Interviewer: The target is a bacterial carrier domain-containing protein: MRKLTIEHLNQIIHECMGEPNIVTEDGLDNTFPELGCDSLAILQVEARLTQDFGVPIQELMFQKMTPRLALAYVNDNAANNDYIHMGV

The starting binder is a nanobody, numbered sequentially along its chain: QVQLVESGGGLVQAGDSLRVSCAGSGFPFRFYLLGWFRQAPGKEREFVASIIAKSYIHYADSVRGRFTISRDNAESMMYLQMNSLKPEDTAVYYCAAGEVNGGDLPDESNYDYWGQGTQVTVSS

Co-folded model of the target and the binder:
């Protein structure tokens, strides 16, 4: 089962904004705009995650989210996810 | 039609445990923000706990460590396990649901649908 990671988020952001490693372990509780993502980058992340994981993501849903919330939302709800929280 | 129905309320003694449940229908349950609020007589309704997905959980300070929120998406159920109950926990407990949008989880404006509530009474 595919899981969204910090590395995957940074890969998408890098492709959109040209900035590597925007999302860090220390920044998991900062919102995407606080980490430097503009609205275009946020829309691109949302579109890619909808496509890759099949989770319903509304336009600019992530505008107020942190990466911690986004990771939890996507990974817990991914389509065809037979992954049960086996040890978190 | 969206419905949220609470159950499991009752009269208990201080120090007891009680679990209240919420059955949801008419919306894509697994993708929704779910929460518990409570309203004591003569007071404003206040936030108790919320859950997004299975693991993104937030508690009011007054209940942290005593209450546990959980959900069962296969059965479309949300639960609130209440341990070490105090008379101050006496209230009508409401389940609530809303679309996930990253807003401030204690804020009632994030919840579009509300149940009718279940009474929890804790005697000393």
């Amino acid at each position: 089962m595919r899981k969204l990671t910090i590395e995957h988020l940074n890969q998408i952001i890098h492709e959109c904004m040209g900035e590597p490693n925007i999302v860090t372990e220390d920044g998991l509780d900062n919102t995407f705009p606080e980490l430097g993502c503009d609205s275009l980058a946020i829309l691109q992340v949302e579109a890619r995650l909808t496509q890759d994981f099949g989770v319903p993501i509304q336009e600019l849903m992530f505008q107020k989210m942190t990466p911690r919330l986004a990771l939890a939302y996507v990974n817990d709800n991914a389509a065809n996810n037979d992954y049960i929280h086996m040890g978190v | 039609q969206v419905q949220l129905v609470e159950s499991g309320g009752g009269l208990v003694q201080a120090g007891d445990s009680l679990r209240v449940s919420c059955a949801g229908s008419g919306f894509p349950f697994r993708f929704y923000l779910l929460g518990w609020f409570r309203q004591a007589p003569g007071k404003e309704r206040e936030f108790v706990a919320s859950i997004i997905a299975k693991s993104y959980i937030h508690y009011a300070d007054s209940v942290r460590g005593r209450f546990t929120i959980s959900r069962d998406n296969a059965e479309s159920m949300m639960y609130l396990q209440m341990n070490s109950l105090k008379p101050e926990d006496t209230a009508v407990y409401y389940c609530a649901a809303g679309e996930v949008n990253g807003g401030d989880l204690p804020d009632e404006s994030n919840y579009d649908y509300w149940g009718q509530g279940t009474q929890v009474t804790v005697s000393s």

Where do they meet?

Designer: On a mostly helical face of the target. The binder's CDR1 touches target Pro56 and Asn77, CDR2 lies along Arg68, Leu69, Ala72 and Asp76, and CDR3 reaches Gln58, Met61 and Tyr73. Every structure and every change in binding here is a computational estimate, not a measurement. Each variant is compared with the reference, the best design so far.

Interviewer: Would Ala53Gly, Ser55Asp and Tyr56Phe be worth keeping together?

Designer: No, predicted binding declines sharply. In the reference, Ala53 packs against target Asp76, Ser55 hydrogen-bonds to it, and Tyr56 rests on Arg68, Leu69 and Ala72. The variant has no reliable pose. A new aspartate might repel Asp76, but the mutations can't be judged separately.

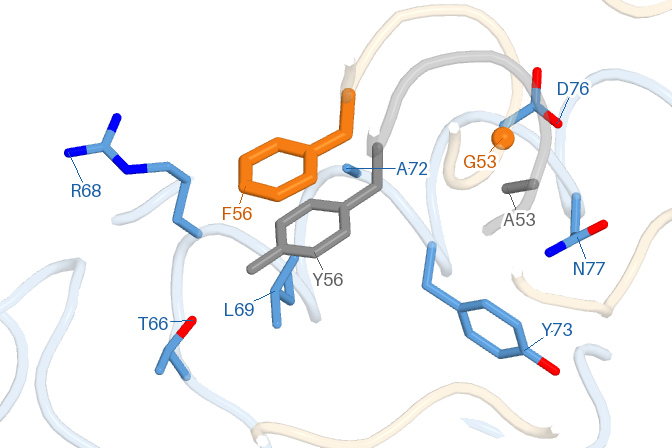
Tyr56Phe and Ala53Gly near target Arg68, Leu69, Ala72 and Asp76, with old side chains gray, new ones orange and target residues blue. These views use one predicted model apiece and draw its polar contacts as dashes; the discussion ignores those that don't recur across predictions.

Interviewer: What would you expect from Phe31Leu with Tyr56Arg?

Designer: Expect weaker binding, with no dependable pose. Phe31 loses the ring that lies against target Pro56 and Asn77, while position 56 gains a positive charge beside target Arg68. Either could be responsible.

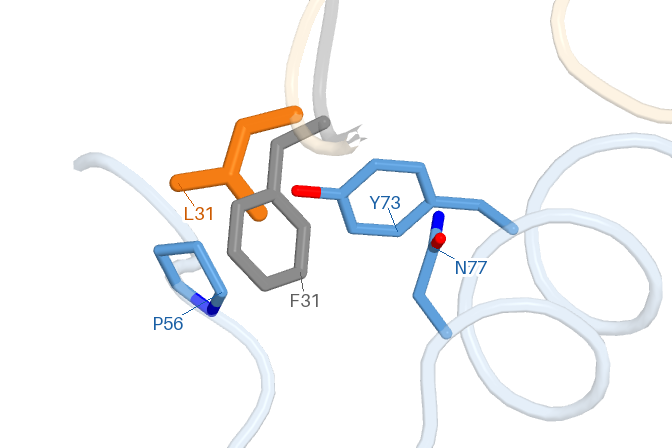
Phe31Leu, overlaid on the reference pose, near target Pro56, Tyr73 and Asn77.

Interviewer: Is Gly102Asp a gain, a loss or neutral?

Designer: A predicted loss. Gly102, in CDR3, only grazes target Lys64, Met65 and Leu69. Aspartate might seem a partner for that lysine, yet the model cannot place this variant with confidence.

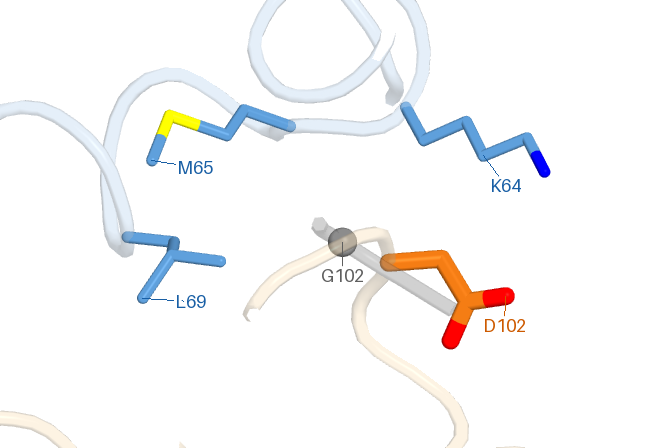
Gly102Asp near target Lys64, Met65 and Leu69.

Interviewer: Do Phe31His, Lys54Glu and Tyr56Lys together do anything to binding?

Designer: Yes, they're predicted to weaken it greatly, leaving the pose uncertain. Lys54 sits against target Asp76 and hydrogen-bonds to it through the backbone. Glutamate there, and lysine near target Arg68, could both bring like charges together, while position 31 turns more polar. No single culprit can be identified.

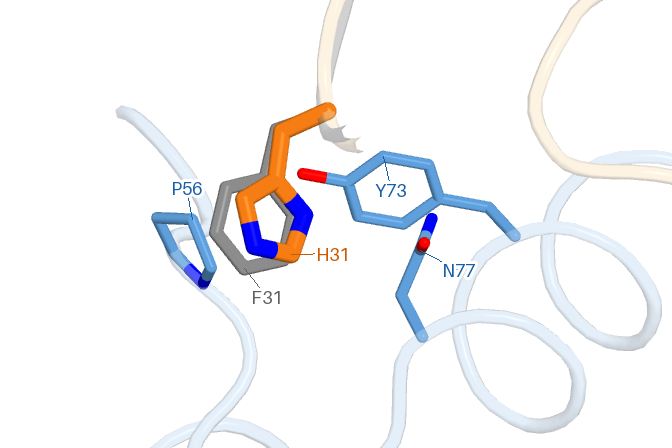
Phe31His, superimposed on the reference pose, beside target Pro56, Tyr73 and Asn77.

Interviewer: Stronger or weaker with Ile52Asp?

Designer: Much weaker, by prediction, and no clear pose emerges. Ile52 makes a hydrophobic contact with target Leu69. Aspartate would probably have to shed water there with nothing to compensate its charge.

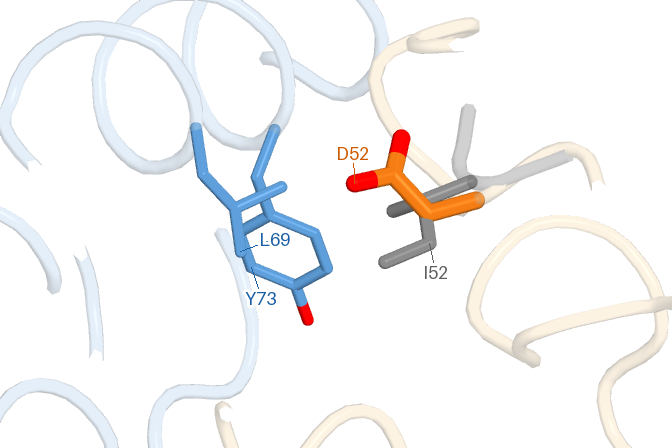
Ile52Asp, overlaid on the reference pose, near target Leu69 and Tyr73.

Interviewer: How does Gly102Trp affect recognition of the target?

Designer: Predicted recognition suffers badly. Glycine's light touch on target Lys64, Met65 and Leu69 might suggest room to fill, but with a bulky ring the binder finds no convincing placement.

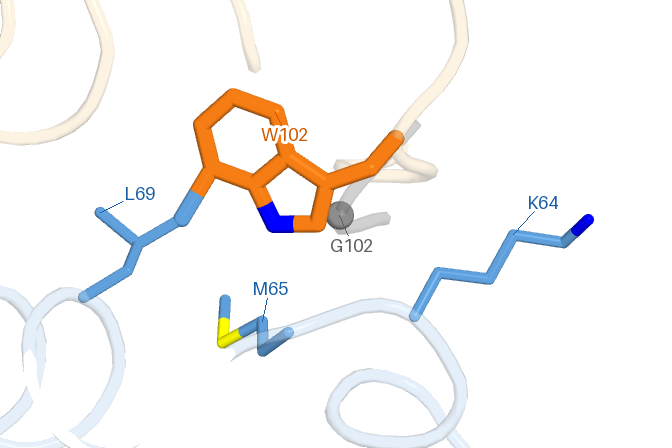
Gly102Trp beside target Lys64, Met65 and Leu69.

Interviewer: Would Asn101Val be worth adopting?

Designer: No, modelled binding declines. Asn101 just brushes target Met61 and Lys64. Valine looks a reasonable neighbour for methionine, but the pose becomes unreliable, so being hydrophobic apparently isn't enough here.

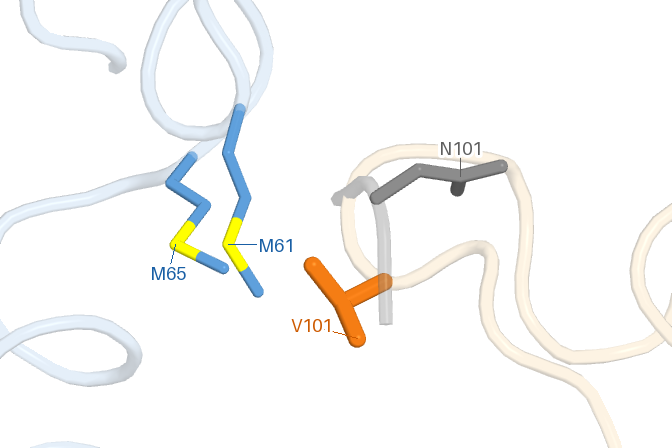
Asn101Val, superimposed on the reference pose, near target Met61 and Met65.

Interviewer: What should we expect from Gly102Gln?

Designer: Weaker binding, likely, again without a settled pose. Charged, aromatic and neutral polar replacements all fare worse beside target Lys64, Met65 and Leu69. I infer that the loop needs glycine's small size or backbone freedom.

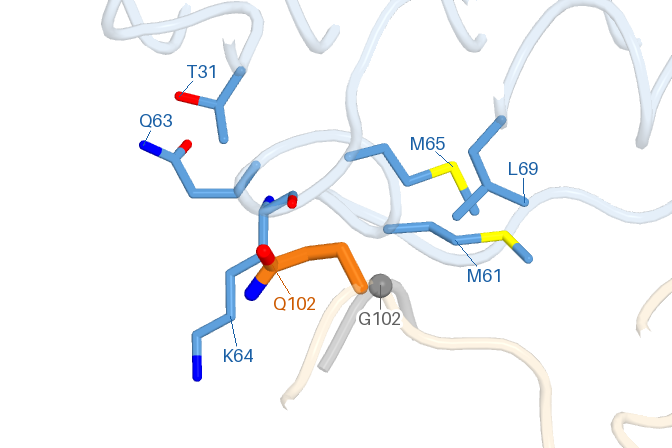
Gly102Gln, overlaid on the reference pose, near target Lys64, Met65 and Leu69.

Interviewer: How would you label Glu99Arg: gain, loss or neutral?

Designer: Neutral, as computed. Glu99 hydrogen-bonds to target Gln58, whereas arginine hardly reaches it. That bond seems to contribute little. The starting design remains the reference.

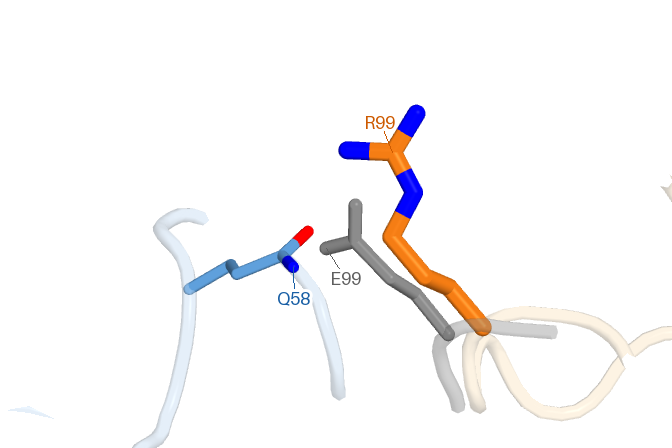
Glu99Arg beside target Gln58.

Interviewer: Does Asn101Pro do anything to binding?

Designer: Yes, it's predicted to strengthen it. Where asparagine made glancing contact, proline nestles against target Met61, Met65 and Tyr73. The loop's other contacts shift too: Val100 stops packing on Met61 and Tyr73, Glu99 now bonds to Gln58 through the backbone, and Gly103 gains a backbone-to-backbone hydrogen bond with target Lys64. Since valine didn't help, proline's ring may work by shaping the loop as well as packing. This becomes the reference.

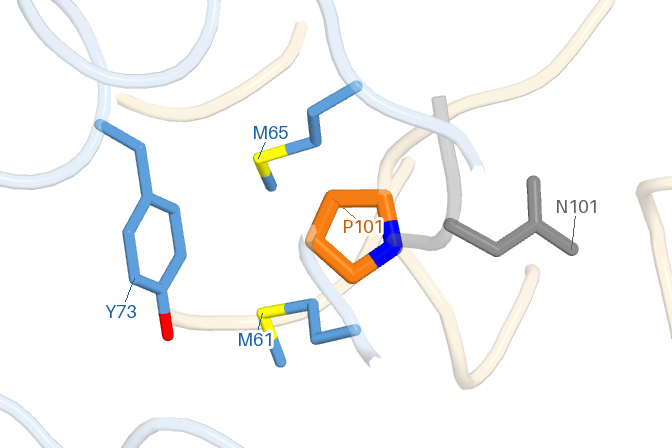
Asn101Pro, with the earlier binder overlaid on the new pose, near target Met61, Met65 and Tyr73.

Interviewer: Stronger or weaker with Arg30His, Phe31Tyr and Tyr56Ile?

Designer: Far weaker in the prediction, with no trustworthy pose. In the current reference, Arg30 touches target Ile84, Phe31 lies against Pro56, Tyr73, Asn77 and Ile84, and Tyr56 still covers Arg68, Leu69 and Ala72. This variant alone can't say which change does the damage.

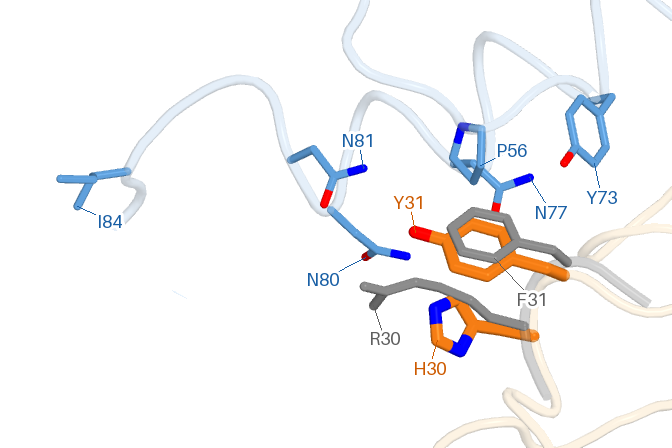
Phe31Tyr and Arg30His near target Pro56, Tyr73, Asn77 and Ile84.

Interviewer: Help me understand what Gly103Trp does to recognition.

Designer: Modelled recognition suffers severely, and the pose is in doubt. Gly103 pairs its backbone with that of target Lys64. Tryptophan may crowd that close approach or disfavor the loop shape it requires.

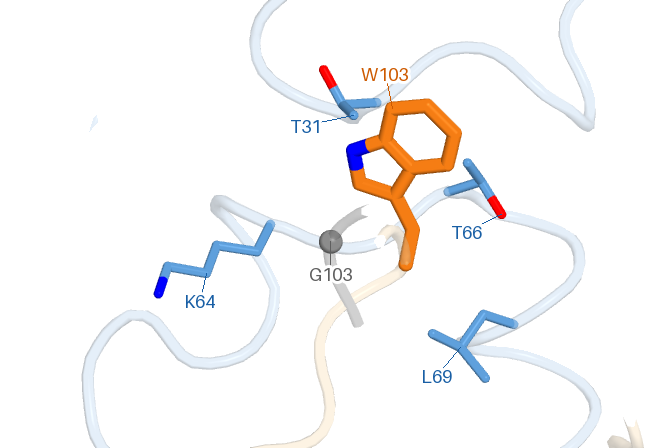
Gly103Trp near target Lys64, Thr66 and Leu69.

Interviewer: Would Tyr56Ile be worth keeping by itself?

Designer: No, predicted binding falls steeply, with no firm placement. Tyrosine's broad ring spans target Arg68, Leu69 and Ala72, which a shorter, branched side chain probably can't do. This mutation could be enough to explain the result with Arg30His and Phe31Tyr.

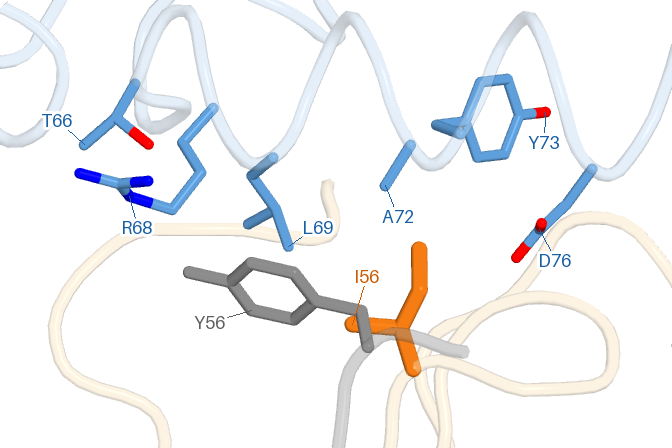
Tyr56Ile beside target Arg68, Leu69 and Ala72.

Interviewer: And what would you expect from Phe31Tyr alone?

Designer: Expect stronger binding. The ring stays against target Pro56, Tyr73 and Asn77 but leaves Ile84, and the binder's Arg30 now packs against Asn77. The hydroxyl may suit these partly polar surroundings, though it shows no hydrogen bond. So a helpful mutation can hide in a poor combination. This is the new reference.

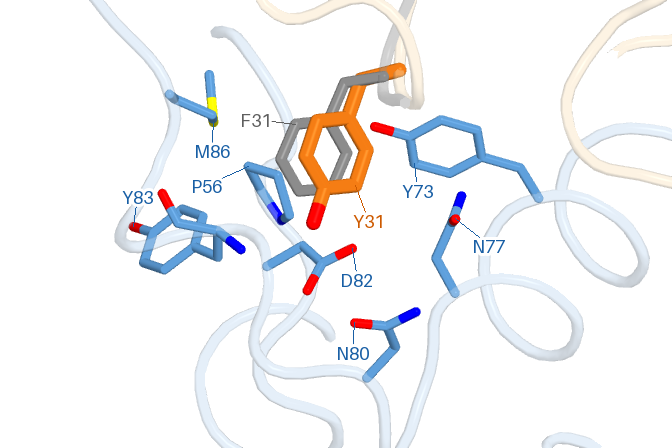
Phe31Tyr near target Pro56, Tyr73 and Asn77.

Interviewer: Gain, loss or neutral for Lys54Arg, Ser55Thr and Val100Ile together?

Designer: A predicted gain, and all are carried forward. Arg54 keeps lysine's packing and backbone hydrogen bond with target Asp76 and adds a salt bridge. Thr55 gives up serine's hydrogen bonds, only skimming Ala72 and Asp76, and Arg30 loses its packing on Asn77. Ile100, like valine, lightly touches Gln58, Met61 and Lys64. The salt bridge is a plausible cause, but no variant isolates it.

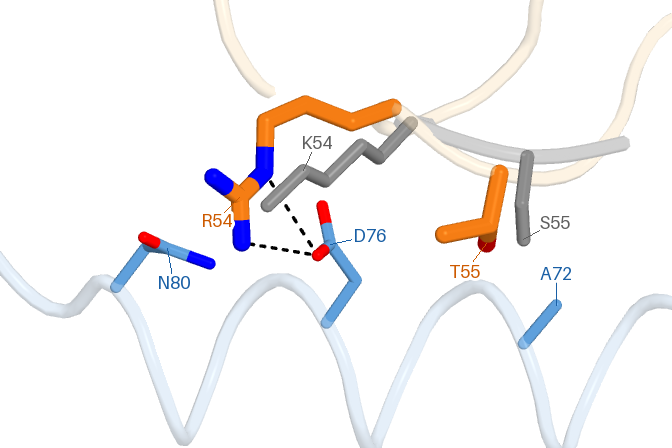
Lys54Arg and Ser55Thr near target Ala72, Asp76 and Asn80.

Interviewer: Do Leu34Met and His58Asn together do anything to binding?

Designer: Yes, computed binding strengthens, and both are kept. Neither position, in CDR1 and CDR2 respectively, touches the target consistently before or after, so the contacts don't explain it.

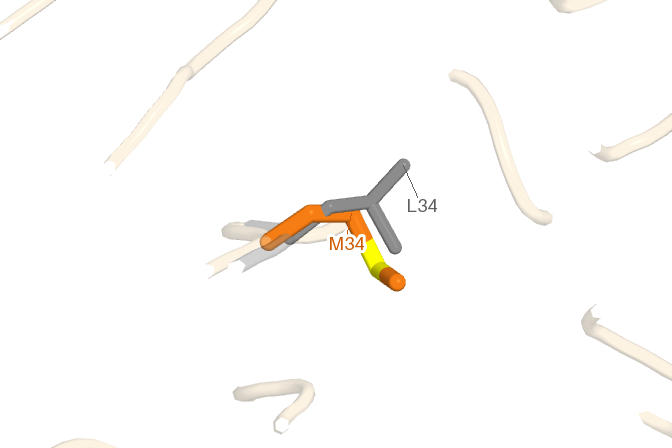
Leu34Met, with no target residue close enough to be drawn.

Interviewer: Which design comes out best overall?

Designer: That one, with a confidently modelled interface and far better predicted binding than the start. It carries Phe31Tyr, Leu34Met, Lys54Arg, Ser55Thr, His58Asn, Val100Ile and Asn101Pro: QVQLVESGGGLVQAGDSLRVSCAGSGFPFRYYLMGWFRQAPGKEREFVASIIARTYINYADSVRGRFTISRDNAESMMYLQMNSLKPEDTAVYYCAAGEIPGGDLPDESNYDYWGQGTQVTVSS

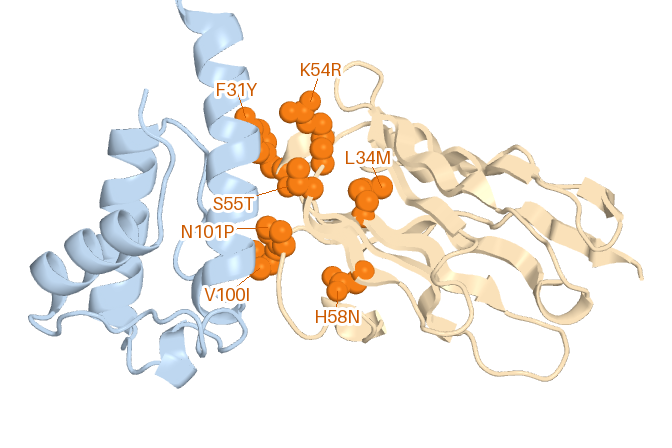
The final complex, with the target pale blue, the binder pale orange and side chains that differ from the start as orange spheres.

Interviewer: So what does this target want from a binder?

Designer: The predictions favor tyrosine at binder position 31, against target Pro56, Tyr73 and Asn77, with Arg30 alongside, which in the final design hydrogen-bonds to Asn77 and packs against Asn80. In CDR2 they favor hydrophobic Ile52 on Leu69 and the ring of Tyr56 across Arg68, Leu69 and Ala72. Target Asp76 is met by small Ala53 and positively charged Arg54, although neither is assessed alone. In CDR3 they favor proline at 101, against Met61, Met65 and Tyr73, followed by glycines at 102 and 103, the latter pairing with the backbone of Lys64.

They argue against enlarging those glycines, putting aspartate at 52 or giving up the ring at 56. Acidic residues near target Asp76 and basic ones near Arg68 also look risky, though that evidence comes only from combined mutations.